# Reshaping a minibinder against a DUF3145 protein

A tryptophan on one of its helices is the most distinctive residue of this site on a DUF3145 domain-containing protein from Actinomycetes. The starting binder is a 92-residue helical miniprotein. All structures are computed, and the effect of each substitution is inferred from a modelled interface, not measured.

Target: MHACPKALCQHVDWALERVIGGPVSLSWAEQPAQHGAYRAEVAWTGATGTGAKLVAALKSWPMLRFEVTEEPSQGNDGERMAYVPGQGVFRAPMSANGDLMVTEQQLRHLAATAGSGEAFRHGVNELLGASWDDDLEVYRHAGDGAPISWLHQVV

Starting binder: NSDEEKVEEILEEIAEIFEDLIRKAKEEGDDEELRDFLPDIRRYYMEFLEELEDADDEEEKLEIVEEYKEALEEHKEIVEIMIERRRREREN

Predicted starting complex, target first:
């Protein structure tokens, strides 16, 4: 969680409890990037698809900023998810190496619907989560050792 | 005015804000997200009442009610944002 209003912190704990099936009490700290907002991080354990359930539970609060990473496991790809107000949910499969994956169908659809080279480049960046990374960069940086942006990882 | 009188005054304000919040959420009665949020808002209120009951003196009670009133006002703002998002989605 990158940004959560003080009043929602307890509600987020309760929402995570419902999805994970055990007691949750996050260590909430002030988010320097946004006055009155709080941040927290937690490692969680659950069946494949729990990450998507976490996103579904939290996105009901439209002002939240958060990321969920489901690590790859034997026989299953991982998944990287993010939510940003106004942009909604980013979601992409993640390989065992930690690379984001784009499907052949996604690329073919984008190539068929993009009206220009610029529109195509923008669409590729959207598939890789650039708009979410651009928003979240300051929140990641203010709270810890700042994650590398998606554009940096792709190049 | 004593701390006891201040606590009583703030409790009356809390009751008004809580009723207004519940009324606003019920006006959006078909919104699944708001309907699911109401039990958590009520749980938050019940935990406040427990904390208030466990308080040792009126100065501590005053701090608890002031803090809860501020939190409840923020809950009202959150509910308003959720309602506004829902209305925009309907106009899609």
């Amino acid at each position: 969680m990158h940004a959560c209003p003080k009043a929602l912190c307890q509600h987020v704990d309760w929402a995570l409890e419902r999805v994970i099936g055990g007691p949750v009490s996050l260590s909430w700290a002030e988010q320097p990037a946004q006055h009155g907002a709080y941040r927290a991080e937690v490692a969680w354990t659950g069946a494949t698809g729990t990450g998507a359930k976490l996103v579904a539970a939290l996105k009901s609060w439209p002002m939240l900023r958060f990321e969920v990473t489901e690590e790859p496991s034997q026989g299953n790809d991982g998944e990287r998810m993010a939510y940003v107000p106004g942009q909604g949910v980013f979601r992409a499969p993640m390989s065992a190496n930690g690379d984001l994956m784009v499907t052949e169908q996604q690329l073919r659809h984008l190539a068929a619907t993009a009206g220009s080279g610029e529109a195509f480049r923008h669409g590729v960046n959207e598939l890789l989560g650039a708009s979410w990374d651009d928003d979240l960069e300051v929140y990641r940086h203010a709270g810890d050792g700042a994650p590398i942006s998606w554009l940096h990882q792709v190049v | 005015n004593s701390d006891e009188e201040k606590v009583e005054e703030i409790l009356e304000e809390i009751a008004e804000i809580f009723e207004d919040l519940i009324r606003k959420a019920k006006e959006e009665g078909d919104d699944e997200e708001l309907r699911d949020f109401l039990p958590d808002i009520r749980r938050y209120y019940m935990e406040f009442l427990e904390e208030l009951e466990d308080a040792d003196d009126e100065e501590e009670k005053l701090e608890i009610v002031e803090e809860y009133k501020e939190a409840l006002e923020e809950h009202k703002e959150i509910v308003e944002i959720m309602i506004e998002r829902r209305r925009r989605e309907r106009e899609n």

Binder helix 2 lies against target W14, H11 and L8. Helix 3 runs from target K6 and A7 to the loop spanning S60 to M63. Substitutions always refer to the binder, and each step is compared with the parent sequence, the best design up to that point.

## Step 1: Y44F + I78Y + M82V

The Y44F + I78Y + M82V change seems to hurt predicted binding badly, leaving no reliable pose. In the parent, Y44 rests on target Q10 and W14, I78 on target L8 and M63, and M82 on target W61 and P62. Losing a hydroxyl, adding a ring and shortening a side chain could each disturb this packing.

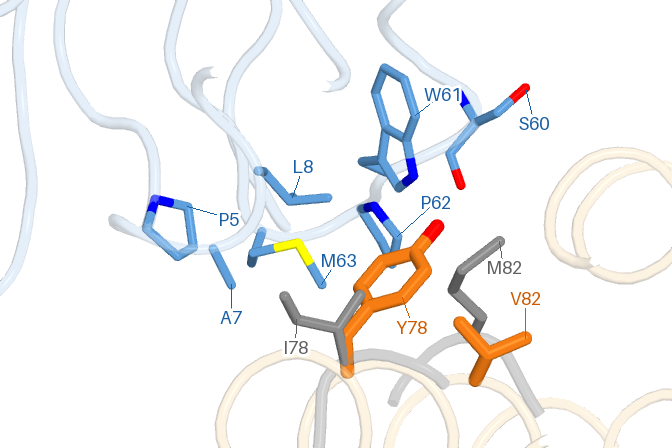
I78Y and M82V overlaid on the parent pose near target L8, W61, P62 and M63, with old side chains gray, new ones orange and target residues blue. Dashes in these pictures mark polar contacts in a single prediction; the description keeps to bonds found in a majority of the models.

## Step 2: H75T + R85Q

With H75T + R85Q, modelled binding is likely on par with the parent. On helix 3, threonine gives up the histidine's hydrogen bond to target H11 and only grazes target A7. Glutamine stays against target P62 but loses the arginine's hydrogen bonds to the backbone of target K59 and S60. I78 gains contact with target P5. The lost bonds appear dispensable, though the parent is kept.

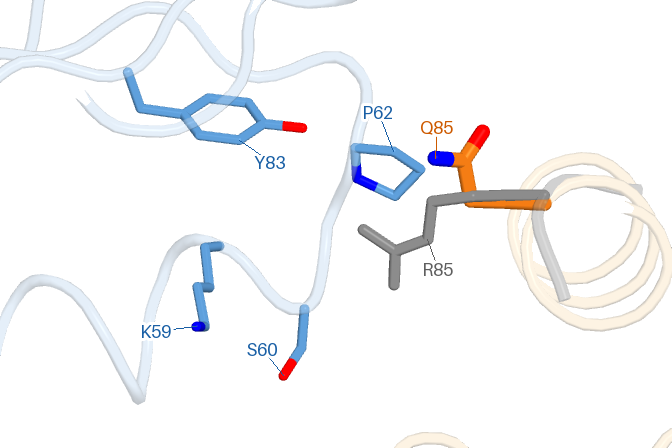
R85Q beside target K59, S60, P62 and Y83.

## Step 3: I41A + I78Y

When I41A + I78Y is applied, predicted contact with the target weakens sharply, and no dependable pose emerges. I41 only brushes target H11, so it may mainly support the binder's own fold. Tyrosine at 78 could crowd target L8 and M63, but it is never tested alone.

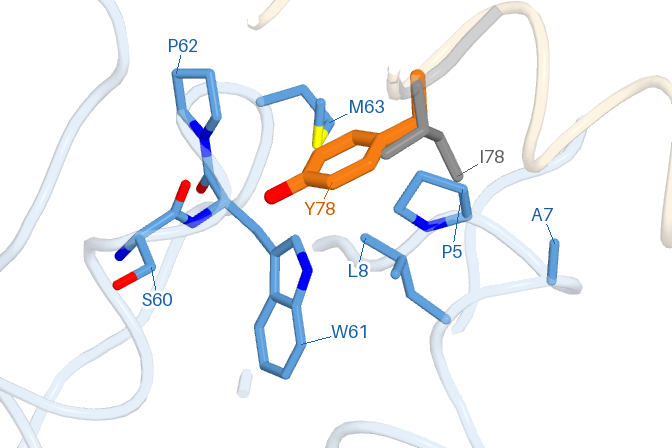
I78Y overlaid on the parent pose near target L8 and M63.

## Step 4: Y44F + E47L + E74F

Computed against the parent, Y44F + E47L + E74F is strongly negative for binding. Y44 and E47 originally flank target W14, while E74 hydrogen-bonds to the backbone of target A7, which phenylalanine's side chain cannot do. The greasier surface finds no convincing placement.

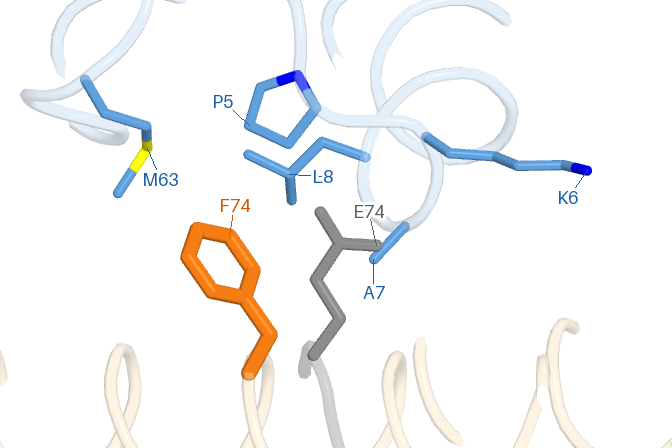
E74F near target K6, A7 and L8.

## Step 5: E33D + F37M + R43I

The E33D + F37M + R43I change appears to hurt predicted binding. D33 adds a hydrogen bond to target S60, and I43 still lies on target W14. However, M37 only skims target L8, H11 and W61, where phenylalanine packed. On helix 3, H75 gains a bond to the target A7 backbone and I78 reaches target P5, while R85 loses its bond to target K59. Losing the broad ring at 37 is a plausible cause of the decline.

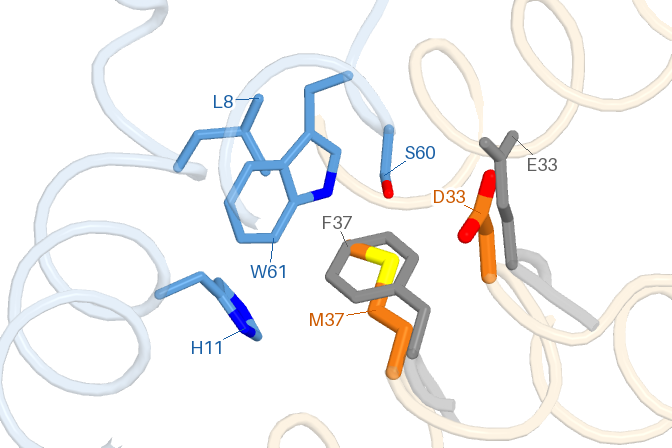
F37M and E33D with target L8, H11, S60 and W61.

## Step 6: I41L + R43Y + I78L

I41L + R43Y + I78L is predicted to bind far more loosely, with no trustworthy pose. Tyrosine replaces an arginine lying on target W14. The leucines keep isoleucine's size but move its branch point, which might spoil packing within the binder or against target L8 and M63.

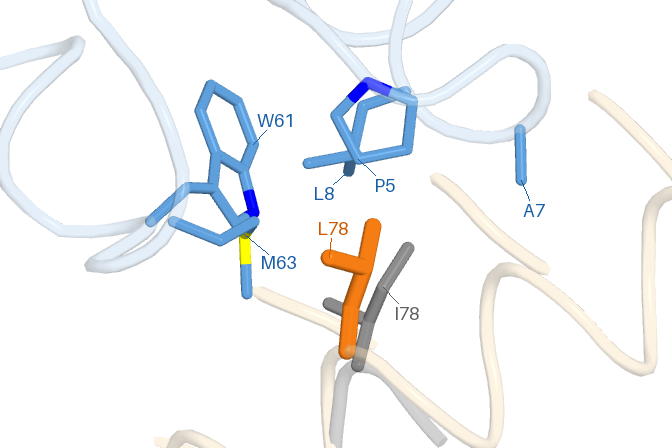
I78L overlaid on the parent pose near target L8 and M63.

## Step 7: E74A + M82L

With E74A + M82L applied, modelled binding falls steeply and the placement becomes uncertain. Alanine cannot make the glutamate's bond to the target A7 backbone. Leucine is less flexible than methionine and may fit target W61 and P62 less well. Either could be responsible.

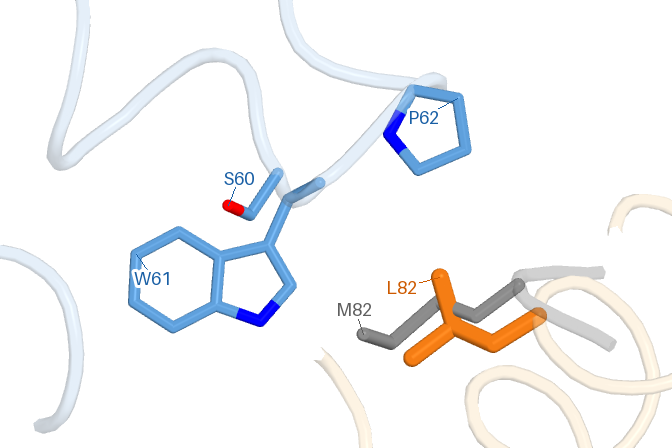
M82L beside target S60, W61 and P62.

## Step 8: A71Y

The computed outcome for A71Y is strongly negative, with no credible pose. This lone substitution replaces a helix 3 alanine that just reaches target A7. The gap there is probably too narrow for a tyrosine ring.

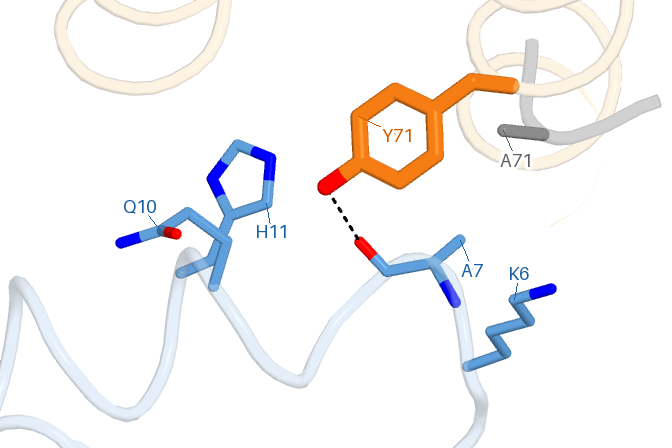
A71Y near target K6, A7, Q10 and H11.

## Step 9: E33K + I41E + R43D

The E33K + I41E + R43D change seems very damaging to predicted binding, and the model cannot settle on a pose. Charges reverse beside target S60 and W14, and an acid replaces the hydrophobic I41. Acids at 41 and 43, so near the binder's D40, may destabilize helix 2.

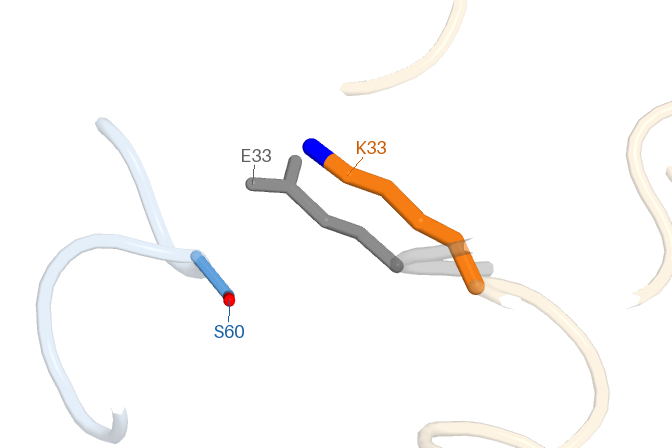
E33K overlaid on the parent pose beside target S60.

## Step 10: E74P

E74P is expected to bind much more loosely than the parent, and yields no reliable pose. Proline removes the hydrogen bond to the target A7 backbone and also tends to kink helices. All three replacements tried for E74 lack that bonding ability, which suggests the bond matters without proving it.

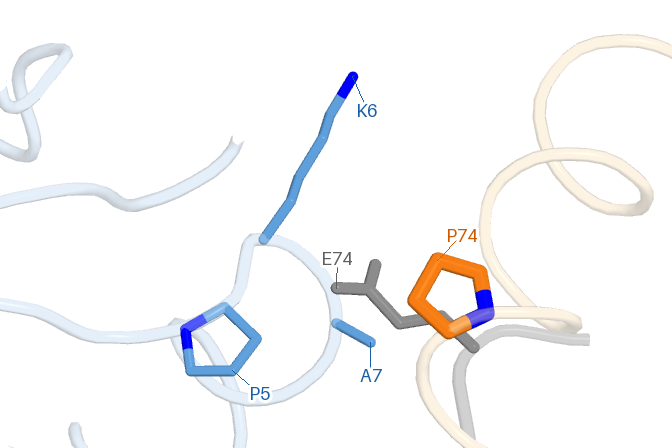
E74P overlaid on the parent pose near target P5, K6 and A7.

## Step 11: F37M + D40G + I78V

When F37M + D40G + I78V is applied, predicted contact weakens greatly and no firm placement remains. Smaller side chains at 37 and 78 offer less surface to target L8. Glycine removes both the salt bridge to target R18 and packing on target W14, and may loosen helix 2.

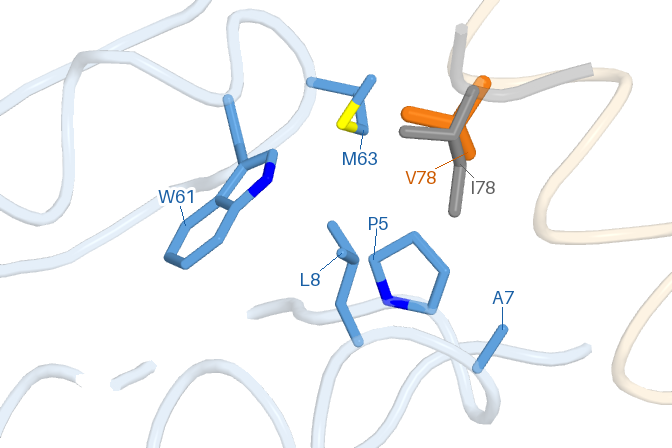
I78V overlaid on the parent pose near target L8 and M63.

## Step 12: E33M

Computed against the parent, E33M is positive for binding, and the variant becomes the parent sequence. Glutamate packed against target S60, whereas methionine makes no persistent target contact. Instead, the neighbouring binder residue E32 hydrogen-bonds to target S60. The benefit therefore looks indirect, perhaps a small repositioning of this end of helix 2.

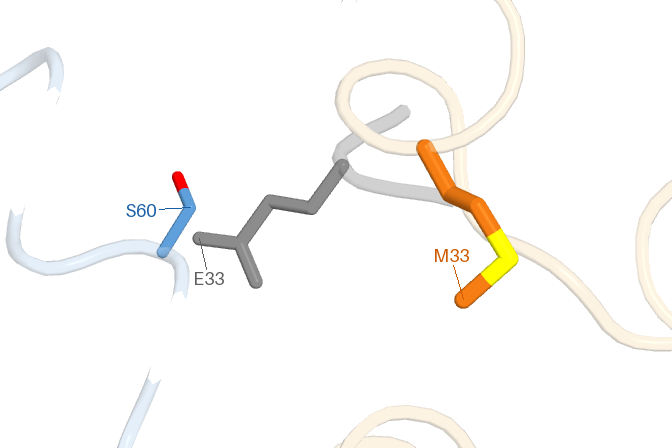
E33M beside target S60.

## Step 13: R43T + E47F

The R43T + E47F change seems to hurt predicted binding severely, giving no dependable pose. Both original side chains lay their long, flexible stems on target W14. Threonine may be too short to do so, and phenylalanine too rigid.

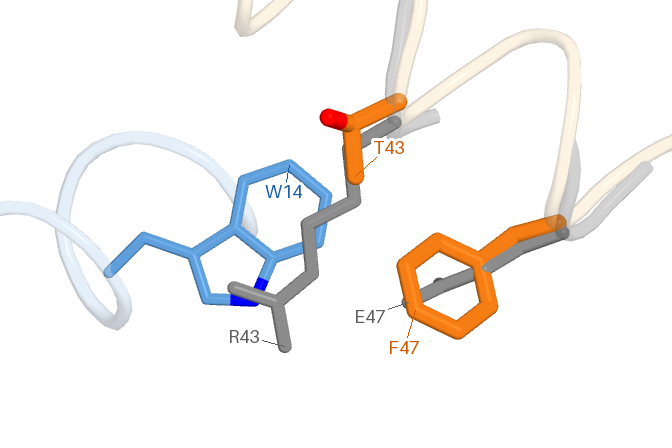
E47F and R43T overlaid on the parent pose around target W14.

## Step 14: E32M + I41Q + H75I

With E32M + I41Q + H75I, modelled binding is far looser and the pose is unresolved. The hydrogen bonds from E32 to target S60 and from H75 to target H11 are removed, and position 41 turns polar. Step 2 tolerated losing the H75 bond, so that loss alone is an unlikely explanation.

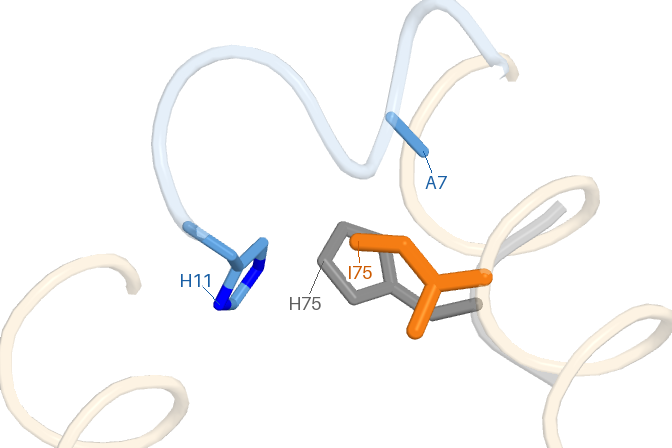
H75I overlaid on the parent pose near target A7 and H11.

## Step 15: K6S + A25L + H75T

When K6S + A25L + H75T is applied, binding is predicted to strengthen, and all three substitutions join the parent sequence. Binder positions 6, in a loop, and 25, on helix 1, have no lasting target contact before or after. T75 again lets go of target H11 and only grazes target A7. The contacts do not explain this gain.

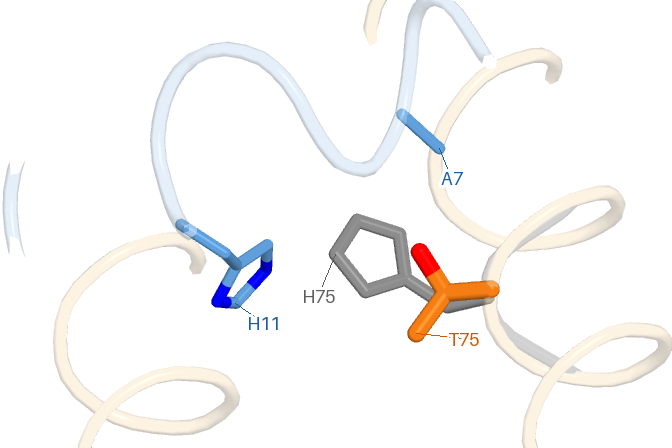
H75T beside target A7 and H11.

## Step 16: E47K + A71I

The computed outcome for E47K + A71I is positive, and both substitutions are kept. I71 packs on target A7, apparently filling a gap that alanine left open and tyrosine overfilled. K47 only brushes target Q10 and W14, whereas glutamate packed on the tryptophan. Elsewhere, R85 gains a hydrogen bond to target Y83, while R43 approaches the like charge of target R18. The added packing is a plausible source of the gain, but neither substitution is tested alone.

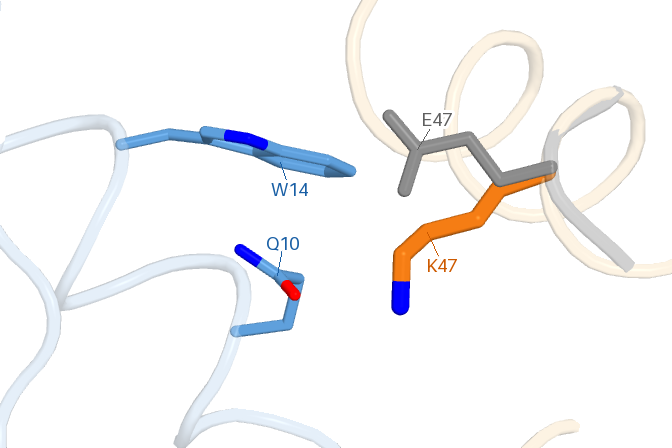
E47K beside target Q10 and W14.

## What this target favors

The best design carries K6S + A25L + E33M + E47K + A71I + H75T. Its interface is modelled with confidence, and it is predicted to bind far better than the start.

Final binder: NSDEESVEEILEEIAEIFEDLIRKLKEEGDDEMLRDFLPDIRRYYMKFLEELEDADDEEEKLEIVEEYKEILEETKEIVEIMIERRRREREN

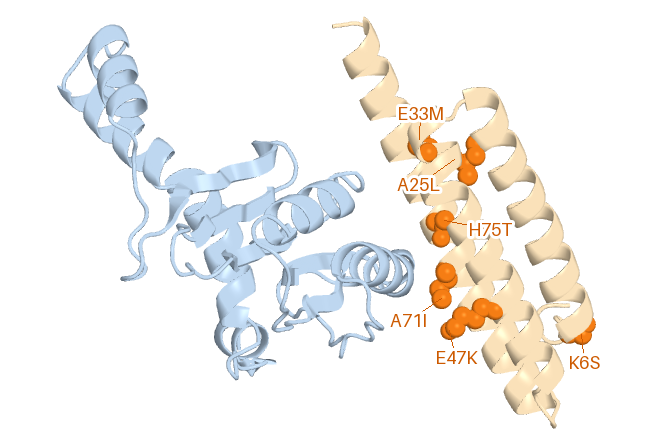
The final complex, with the target pale blue, the binder pale orange and side chains that differ from the start as orange spheres.

On helix 2, the predictions favor an aromatic ring at 37 against target L8, H11 and W61. D40, R43 and Y44 cover target W14, with the acid at 40 also pairing with target R18. E32 supplies a hydrogen bond to target S60.

On helix 3, they favor a medium aliphatic side chain at 71 against target A7, and glutamate at 74 to bond with the backbone of target K6 and A7. E67 forms a salt bridge with target K6. I78, I81 and M82 form a hydrophobic patch over target P5, L8 and W61 to M63, and R85 reaches target Y83. Position 33 needs no direct contact, and a small threonine serves at 75.

The predictions argue most clearly against tyrosine at 71 and proline at 74. Every variant altering F37, I41, Y44, I78 or M82 also fares worse, but always with other substitutions present, so keeping those residues is a sensible precaution rather than a proven requirement.